Scientist: The target is the bacterial addiction module toxin RelE.
Target sequence: MSRWRIEFDDRAAKQFRRLGVVDQKRVRSFLDDRVLQSDDPRVLGKSLSGPMAGLWRYRVGDLRIVVRIEHDVLVVYVVAIDDRSRVYR
Starting nanobody, numbered straight along the chain shown: QVQLVESGGGLVQAGDSLRLSCAASGRTDSLVVMGWFRQAPGKERERVASIFISRGSTDYADSVKGRFTISRDNAKRTLYLQMNTLKPEDTAVYYCAAFSYDWDNYWGQGTQVTVSS

Predicted starting complex, target first:
Amino acid sequence: MSRWRIEFDDRAAKQFRRLGVVDQKRVRSFLDDRVLQSDDPRVLGKSLSGPMAGLWRYRVGDLRIVVRIEHDVLVVYVVAIDDRSRVYR
Amino acid sequence: QVQLVESGGGLVQAGDSLRLSCAASGRTDSLVVMGWFRQAPGKERERVASIFISRGSTDYADSVKGRFTISRDNAKRTLYLQMNTLKPEDTAVYYCAAFSYDWDNYWGQGTQVTVSS
């Protein structure tokens, strides 16, 4: 049986590396222990709309992880990580 | 920071083909996904097709799969929608849209496509 894989866009990887150690552990634990163990990674997230249609979002503490789920190759592709604890408006 | 301008709409007959263009300007190096949306009178706007910039993968609505092709010319910063075998139900205003890494959404002004039977 094929297993899902996690891949990071280069910009998402940079966002991940800028997280604090606690947040990095939370994100990695969620991806490894929840997403990769799921038969359907969509059930753990929310489908996005508008220009983001076709993308999915996971919520991990104050973080939002935006992914593309590629069913034909069984890849969850991380495209962005939003740290909502930062004040930008 | 990103401007999107559609062109190529018009009046055609059922069975005809039409190619839409979307010129992107500004900070286009930050785009994650671009797509085409359409809105028919009295209906909600719906996604037609998307292209994900970094991997080039595409998604299509079931109603257009096999008839429409989304593509992008990176050098010219232009998104295309090739629409083949057009049907009257494809009549709508077509919008170019984009989502950026900076969590911003962008929309064009739209271009009218009318398919007569």
């Amino acid at each position: 049986m094929s297993r899902w894989r996690i891949e990071f866009d280069d910009r998402a990887a940079k966002q991940f590396r800028r997280l604090g150690v606690v947040d990095q552990k939370r994100v990695r634990s969620f991806l490894d222990d929840r997403v990769l163990q799921s038969d359907d990674p969509r059930v753990l997230g929310k489908s996005l709309s508008g220009p983001m249609a076709g993308l999915w979002r996971y919520r991990v503490g104050d973080l939002r992880i935006v992914v593309r789920i590629e069913h034909d190759v069984l890849v969850v592709y991380v495209v962005a990580i939003d740290d909502r604890s930062r004040v930008y408006r | 920071q990103v401007q999107l301008v559609e062109s190529g709409g018009g009046l055609v007959q059922a069975g005809d083909s039409l190619r839409l263009s979307c010129a992107a300007s500004g900070r286009t190096d930050s785009l994650v996904v671009m797509g085409w949306f359409r809105q028919a009178p009295g209906k909600e706007r719906e996604r037609v097709a998307s292209i994900f910039i970094s991997r080039g993968s595409t998604d299509y609505a079931d109603s257009v799969k096999g008839r429409f092709t989304i593509s992008r010319d990176n050098a010219k910063r232009t998104l295309y929608l090739q629409m083949n075998t057009l049907k009257p139900e494809d009549t709508a205003v077509y919008y170019c849209a984009a989502f950026s890494y900076d969590w911003d959404n962008y929309w064009g002004q739209g271009t009218q496509v009318t398919v007569s039977s």
Structures and binding outcomes alike are predictions, computed from models of the nanobody and target together, not measurements. Kindly let me know what you would expect p.Asp29Tyr with p.Phe52Asp to do to the strength of binding, if anything.

Colleague: Probably weaken it, and by a lot; the parent sequence stays as it is. In the parent, Asp29 in CDR1 hydrogen-bonds through its backbone to the target's Arg11, and Phe52 in CDR2 packs against Gly54, Leu55 and Arg68. With both mutations, the model settles on no reliable arrangement. Swapping a large nonpolar ring for a small charged group may be costly at 52, but the pair can't be separated.

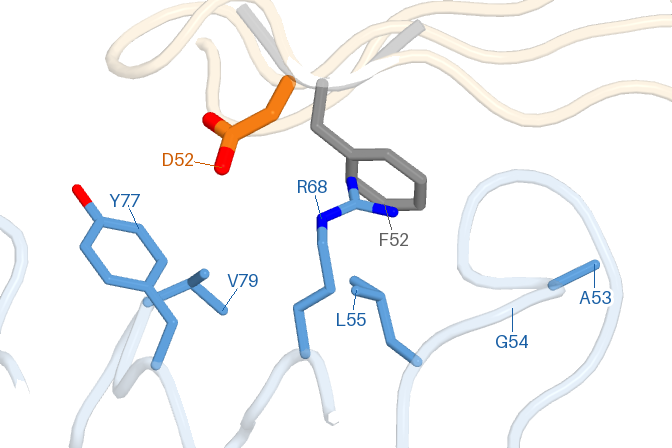
Close-up of p.Phe52Asp, with the old side chain in gray, the new one in orange and target residues Ala53, Gly54, Leu55, Arg68, Tyr77 and Val79 in blue. In every panel, a dashed line is a polar contact in that particular model; the text follows the consensus of the predictions, so the two can differ.

Scientist: Would p.Leu31Ala, p.Arg55Leu and p.Tyr101Gly together disrupt binding to the target?

Colleague: Yes, binding is predicted to be badly disrupted, so the parent sequence is unchanged. Arg55, in CDR2, forms salt bridges with the target's Glu7 and Glu70 and lies against Tyr77. Tyr101, in CDR3, packs on Arg11, while Leu31 in CDR1 has no lasting contact. The triple mutant gives no dependable pose. Leucine has no charge to offer the two glutamates, a likely part of the loss, though the other changes may contribute.

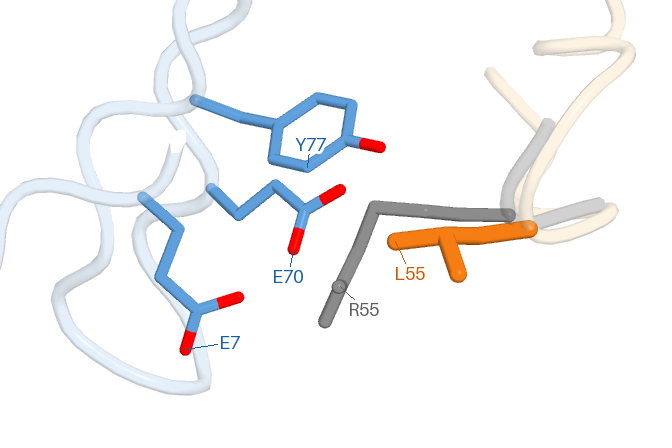
Close-up of p.Arg55Leu, laid onto the earlier design's pose, with target residues Glu7, Glu70 and Tyr77.

Scientist: I'm worried p.Phe99Tyr might wreck binding. Should I be?

Colleague: Yes, binding is predicted to worsen, though not collapse, and the parent sequence stays. Phe99 sits in CDR3 and packs on the target's Pro51, Met52 and Leu55. Tyr99 touches the same three residues, so the contact list doesn't show what is lost. As a single mutation, it does isolate the effect: the added hydroxyl is probably unwelcome in such nonpolar surroundings.

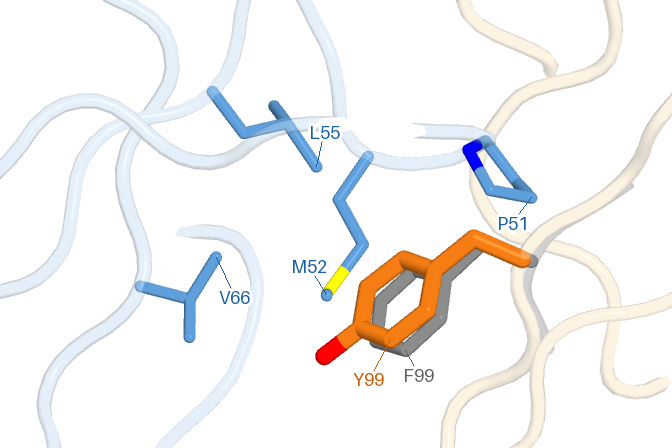
Close-up of p.Phe99Tyr with target residues Pro51, Met52, Leu55 and Val66.

Scientist: Will p.Phe52Glu with p.Tyr106Phe let the binder engage the target more strongly?

Colleague: No, far less strongly, according to the prediction; we keep the parent sequence. Phe52 supplies the packing on Gly54, Leu55 and Arg68, whereas Tyr106, in CDR3, merely grazes Pro51. The modelled complex loses its definite binding pose. Glutamate could in principle attract Arg68, but that evidently doesn't rescue this design. Losing nonpolar packing at 52 is a plausible reason, with the change at 106 not ruled out.

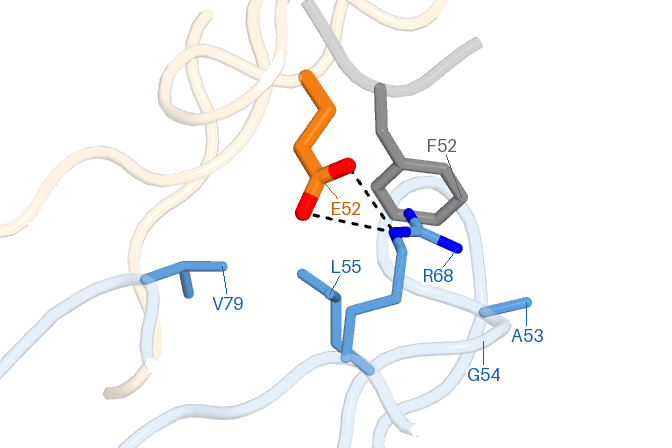
Close-up of p.Phe52Glu with target residues Ala53, Gly54, Leu55, Arg68 and Val79.

Scientist: Summarise the binding consequence of the p.Ala98Phe and p.Trp103Met variant for the target.

Colleague: Reduced binding is predicted, and the parent sequence carries on. Both residues are in CDR3. Trp103 packs on Val66, Ala80 and Asp82 of the target; Met103 keeps Val66 and Asp82 but drops Ala80. Phe98 only brushes Pro51, just as Ala98 did, and binder Val33 picks up packing on Leu55. Methionine lacks an aromatic ring, which may matter here, but the mutations were made together.

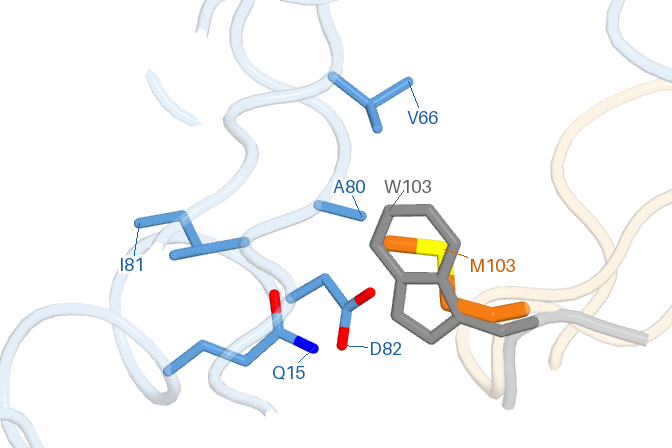
Close-up of p.Trp103Met with target residues Gln15, Val66, Ala80, Ile81 and Asp82.

Scientist: Kindly let me know what you would expect p.Ser54Gly to do to the strength of binding, if anything.

Colleague: Probably strengthen it, so this becomes the new parent sequence. The contacts don't explain why. Ser54, in CDR2, hydrogen-bonds to the target's Asp9; Gly54 has no side chain to do so and just skims Asp9 and Tyr77. Neighbouring Arg55 also ends up near the target's Arg5, a like charge that should not help. Since nothing else changed, the predicted gain belongs to this mutation, and the lost hydrogen bond appears dispensable.

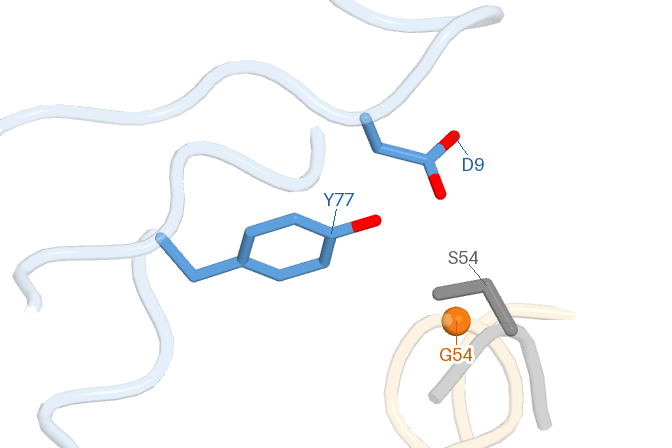
Close-up of p.Ser54Gly with target residues Asp9 and Tyr77.

Scientist: Would p.Leu31Tyr, p.Phe52Gln and p.Tyr101Glu disrupt binding to the target?

Colleague: Yes, severe disruption is predicted, and the Gly54 parent sequence stands. Before the change, Leu31 lightly touches Arg11, Tyr101 packs on that same arginine, and Phe52 packs on Gly54, Leu55 and Arg68. Afterwards no trustworthy pose emerges. Glu101 might seem suited to Arg11 by charge, but that is not enough to save the design. Polar Gln52 is a poor replacement for nonpolar packing, perhaps one cause among three.

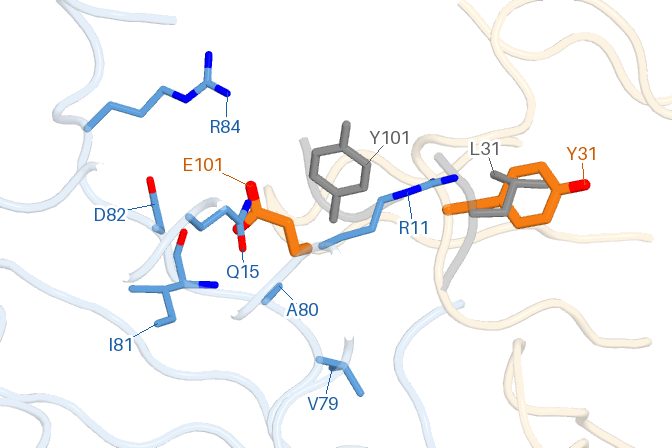
Close-up of p.Tyr101Glu and p.Leu31Tyr, laid onto the earlier design's pose, with target residues Arg11, Gln15, Val79, Ala80, Ile81, Asp82 and Arg84.

Scientist: I'm worried p.Val32Ala, p.Phe52Leu and p.Trp103Phe might wreck binding. Should I be?

Colleague: No, the trio is predicted to enhance it, and all three mutations enter the parent sequence. Phe103 packs on Arg64, Val66, Ala80, Ile81 and Asp82, gaining the two middle residues over Trp103. Leu52 keeps Arg68 and swaps Gly54 and Leu55 for Tyr77. Ala32, in CDR1, only grazes Val79, where Val32 packed. Elsewhere, Tyr101 gains a hydrogen bond to Asp9, Phe99 moves from Pro51 to Val66, and Arg47 loses its hydrogen bond to the backbone of Ala53. The smaller ring at 103 may fit better, but the credit is shared.

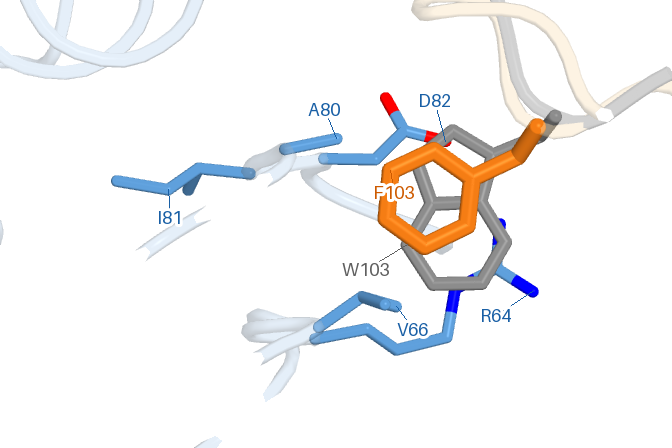
Close-up of p.Trp103Phe with target residues Arg64, Val66, Ala80, Ile81 and Asp82.

Scientist: Will p.Arg55Tyr with p.Phe99Tyr let the binder engage the target more strongly?

Colleague: No, much less strongly by prediction; the parent sequence is kept. Tyr55 still packs on Glu70 and Tyr77, and its backbone hydrogen-bonds to Tyr77, but the salt bridges to Glu7 and Glu70 are gone. Tyr99 holds Met52 and loses Val66, and Phe103 lets go of Arg64 and Val66. Tyrosine cannot replace arginine's positive charge beside two glutamates, a likely contributor alongside the change at 99.

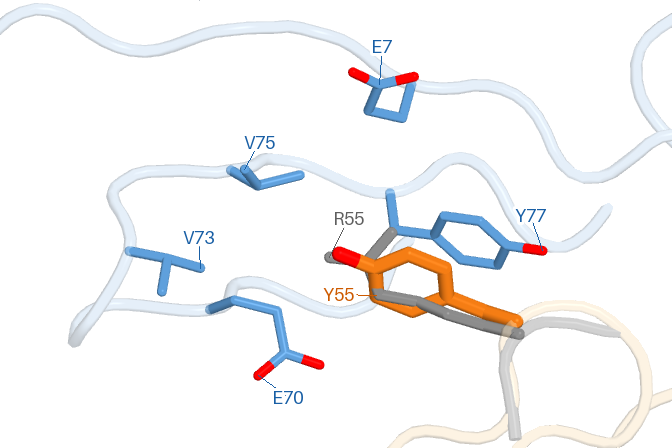
Close-up of p.Arg55Tyr with target residues Glu7, Glu70, Val73, Val75 and Tyr77.

Scientist: Summarise the binding consequence of the p.Ala97Gly, p.Phe99Lys and p.Tyr101Phe variant for the target.

Colleague: Strongly reduced binding is predicted, leaving the parent sequence in place. All three sit in CDR3. Gly97 hardly meets Pro51, where Ala97 packed; Lys99 keeps Met52 but not Val66; Phe101 still packs on Asp9 and Arg11 but, without a hydroxyl, loses the side-chain hydrogen bond to Asp9. New packing by Leu52 on Val79 and Phe103 on Met52 doesn't compensate. A charged lysine is probably ill suited to the nonpolar patch, though the three effects are tangled.

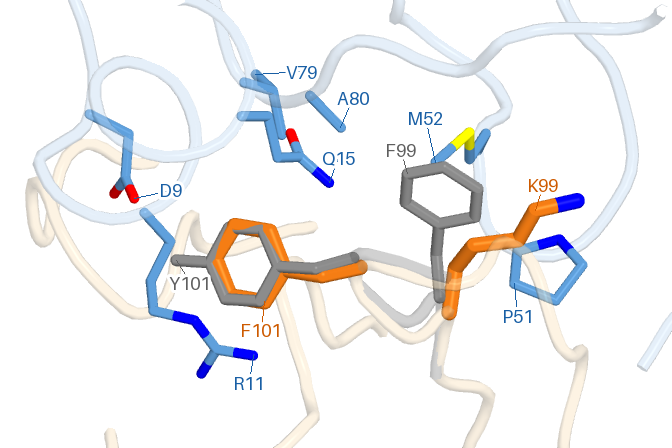
Close-up of p.Tyr101Phe and p.Phe99Lys with target residues Asp9, Arg11, Gln15, Pro51, Met52, Val79 and Ala80.

Scientist: Kindly let me know what you would expect p.Arg27Tyr with p.Phe103Asn to do to the strength of binding, if anything.

Colleague: Probably weaken it greatly, so the parent sequence doesn't change. Position 27, in CDR1, makes no stable target contact with either residue. At 103, phenylalanine's packing on Arg64, Val66, Ala80, Ile81 and Asp82 shrinks to faint touches on Arg64 and Asp82. Asparagine is small and polar, so it likely cannot fill the ring's role. That makes 103 the likelier culprit, but not a proven one.

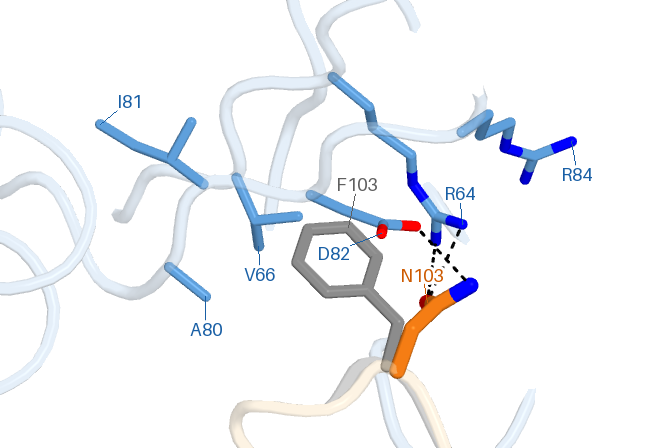
Close-up of p.Phe103Asn with target residues Arg64, Val66, Ala80, Ile81, Asp82 and Arg84.

Scientist: Would p.Val33Gly, p.Asp59Ser and p.Asn105Phe disrupt binding to the target?

Colleague: No, predicted binding looks about the same, and the parent sequence is retained. Val33 only skims Pro51, Leu55 and Val79, and Gly33 loses even that. Position 59, in CDR2, barely meets Arg68 before or after. Phe105, in CDR3, adds Met52 to Asn105's packing on Pro51. Leu52 gains Leu55 and Val79, while Phe99 trades Val66 for Pro51 and Phe103 drops Arg64. These gains and losses may offset one another, so no single position can be called neutral.

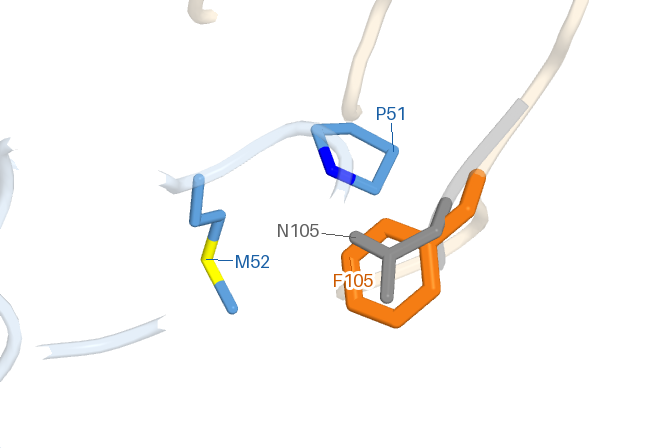
Close-up of p.Asn105Phe with target residues Pro51 and Met52.

Scientist: I'm worried p.Phe99Leu might wreck binding. Should I be?

Colleague: Yes, binding is predicted to worsen sharply, and the parent sequence remains. Leu99 still packs on Met52 but loses Val66, a strand residue of the target, and nearby Ala97 stops packing on Pro51. This is a single mutation, so the predicted damage is its own. Leucine is nonpolar too, which suggests that greasiness alone isn't enough and the aromatic ring matters.

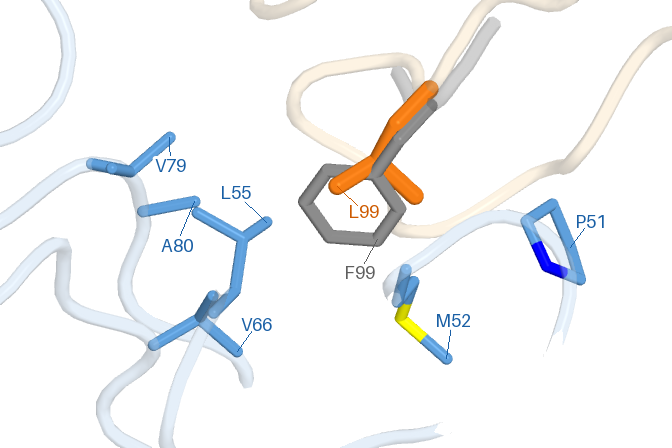
Close-up of p.Phe99Leu with target residues Pro51, Met52, Leu55, Val66, Val79 and Ala80.

Scientist: Will p.Val33Tyr with p.Asp104Gly let the binder engage the target more strongly?

Colleague: Yes, more strongly, the prediction says, and both mutations join the parent sequence. Where Val33 made only glancing contact, Tyr33 packs on Met52 and Leu55 and its side chain hydrogen-bonds to the backbone of Ala53. Arg47, in the framework, also regains a hydrogen bond to that backbone, though it now lies near like-charged Arg68, and Asp59 packs on Arg68. Position 104, in CDR3, has no steady contact either way. Tyrosine's size and hydroxyl plausibly help, but Gly104 can't be excluded.

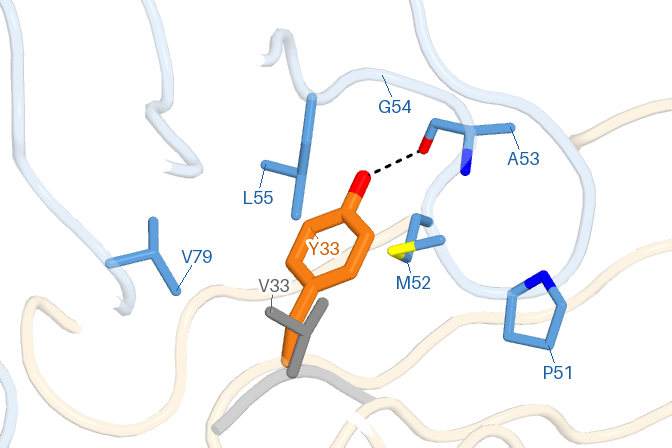
Close-up of p.Val33Tyr with target residues Pro51, Met52, Ala53, Gly54, Leu55 and Val79.

Scientist: Summarise the binding consequence of the p.Tyr33Val, p.Gly54Ser and p.Phe103Trp variant for the target.

Colleague: Greatly reduced binding is predicted; the parent sequence holds. Val33 falls back to glancing contact and loses the hydrogen bond to Ala53's backbone. Ser54 recovers its hydrogen bond to Asp9, yet that doesn't offset the rest. Trp103 gives up Ala80 and Ile81, and Arg47 and Asp59 lose their contacts with Ala53's backbone and Arg68. The bulkier tryptophan may fit less well, but three reversals at once leave the blame shared.

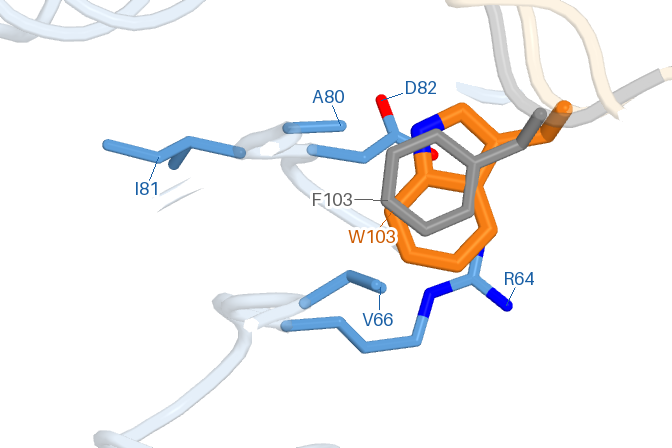
Close-up of p.Phe103Trp with target residues Arg64, Val66, Ala80, Ile81 and Asp82.

Scientist: Kindly let me know what you would expect p.Phe99Gly to do to the strength of binding, if anything.

Colleague: Probably weaken it severely, so the parent sequence is untouched. Phe99 now packs on Met52, Val66 and Ala80; Gly99 reaches none of them steadily. Asp59 also loses its salt bridge with Arg68. Tyr33 gains Pro51 and Ser50 gains a hydrogen bond to Arg68, but these don't make up the difference. Removing the whole side chain most likely leaves the nonpolar patch unfilled, and here only one mutation is involved.

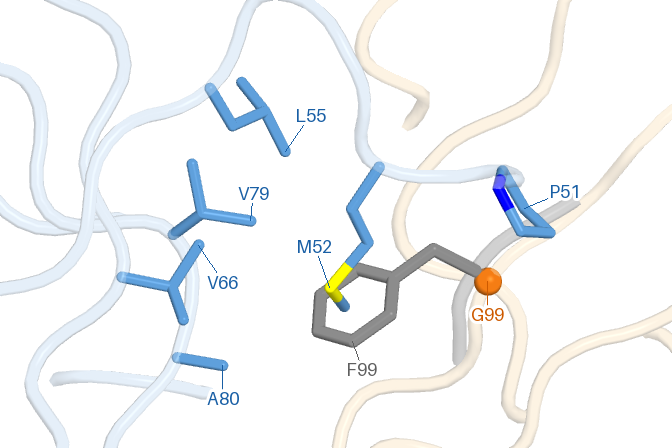
Close-up of p.Phe99Gly with target residues Pro51, Met52, Leu55, Val66, Val79 and Ala80.

Scientist: Would p.Ile53Thr disrupt binding to the target?

Colleague: No, binding is predicted to be essentially undisturbed, and the parent sequence is kept. Position 53 lies in CDR2, but neither isoleucine nor threonine makes a steady contact with the target. With nothing there to gain or lose, exchanging a nonpolar side chain for a more polar one probably matters little.

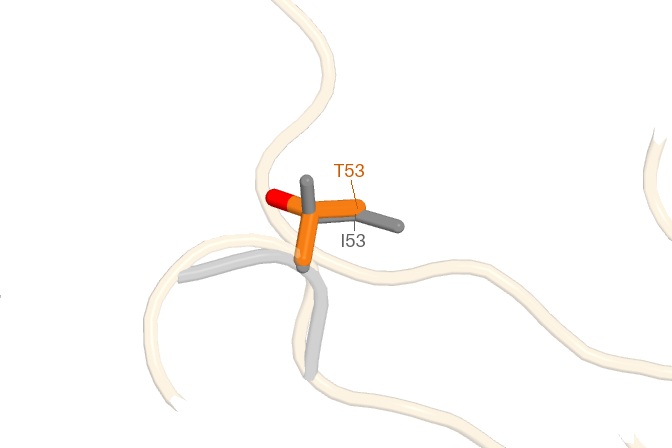
Close-up of p.Ile53Thr, with no target residue close enough to be drawn.

Scientist: I'm worried p.Ser57Gly, p.Ala98Leu and p.Phe103Leu might wreck binding. Should I be?

Colleague: Yes, a steep loss of binding is predicted, and the parent sequence stays. Ser57, in CDR2, hydrogen-bonds to Glu70; Ala98 grazes Pro51; Phe103 packs across Arg64, Val66, Ala80, Ile81 and Asp82. The triple mutant has no pose the model can commit to. Leucine lacks phenylalanine's ring and glycine lacks serine's hydroxyl, so both may hurt, but their shares are unknown.

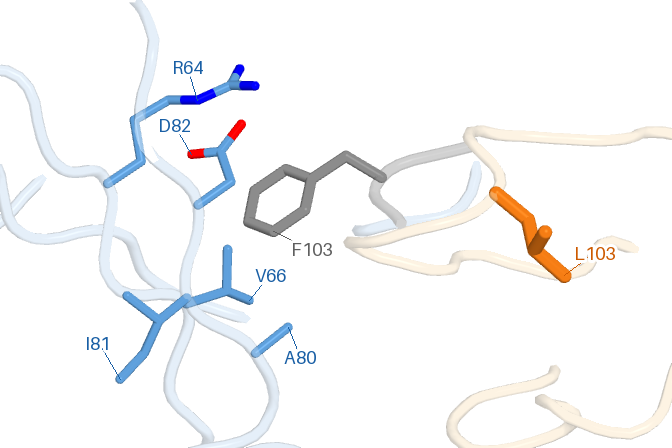
Close-up of p.Phe103Leu, laid onto the earlier design's pose, with target residues Arg64, Val66, Ala80, Ile81 and Asp82.

Scientist: Will p.Leu52Ser with p.Ser57Lys let the binder engage the target more strongly?

Colleague: No, far less strongly, as predicted, so the parent sequence stands. Lys57 does form a salt bridge with Glu70, but Arg55 loses its own to that residue. Ser52 just touches Tyr77, where Leu52 packed on Arg68 and Tyr77. The whole pose shifts, costing Phe37 its packing on Gly50 and Arg47 its hydrogen bond to Ala53's backbone. Lysine may compete with Arg55 for the same glutamate, while small, polar serine packs poorly; the two can't be told apart.

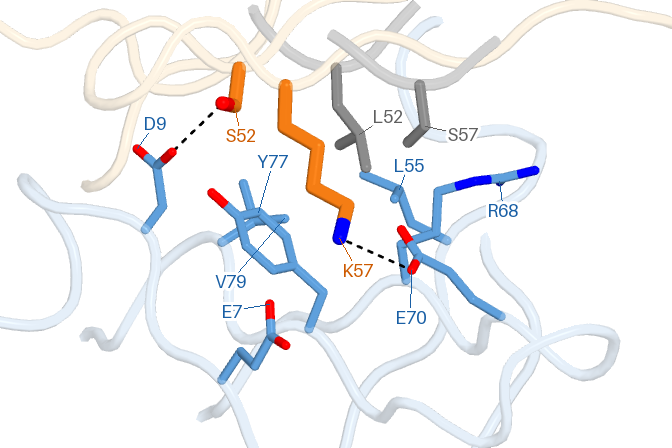
Close-up of p.Leu52Ser and p.Ser57Lys with target residues Glu7, Asp9, Leu55, Arg68, Glu70, Tyr77 and Val79.

Scientist: Which sequence comes out best overall, then?

Colleague: The parent sequence set by p.Val33Tyr with p.Asp104Gly, which also carries p.Ser54Gly, p.Val32Ala, p.Phe52Leu and p.Trp103Phe. It is predicted to bind far better than the start.
Final sequence: QVQLVESGGGLVQAGDSLRLSCAASGRTDSLAYMGWFRQAPGKERERVASILIGRGSTDYADSVKGRFTISRDNAKRTLYLQMNTLKPEDTAVYYCAAFSYDFGNYWGQGTQVTVSS

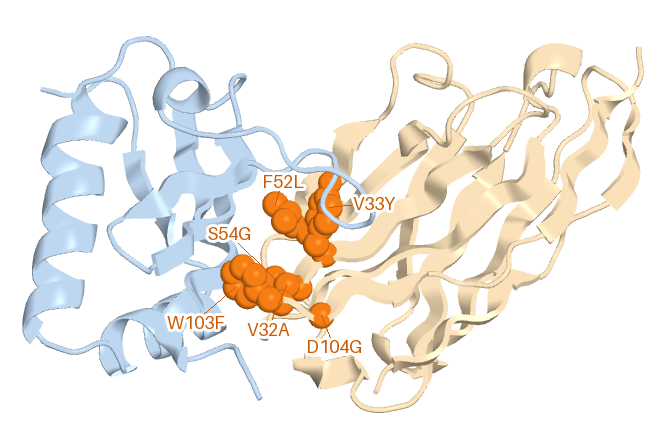
The whole final complex, with the target in pale blue, the binder in pale orange and the side chains that differ from the start as orange spheres.

Scientist: So what does this target want from a binder?

Colleague: The predictions favor an aromatic, nonpolar side chain at 99, against Met52, Val66 and Ala80. This is the firmest lesson: tyrosine, leucine and glycine each fail there alone. At 103, phenylalanine looks best against the patch from Arg64 to Asp82, though every change there came with others. Position 52 seems to want a nonpolar residue, with leucine carried forward and acidic or polar ones in losing combinations.

Arg55 is worth keeping for Glu7 and Glu70, and Tyr101 for Asp9 and Arg11, again with shared evidence. Tyr33 is a promising partner for Met52, Leu55 and Ala53's backbone. Gly54 is favored by its own test, despite the hydrogen bond it gives up, while 53 tolerates change.

What to avoid is polar or charged groups in the nonpolar patches, loss of the positive charge at 55, and judging a mutation by one new hydrogen bond or salt bridge. Ser54 and Lys57 each had one in designs that were predicted to bind worse.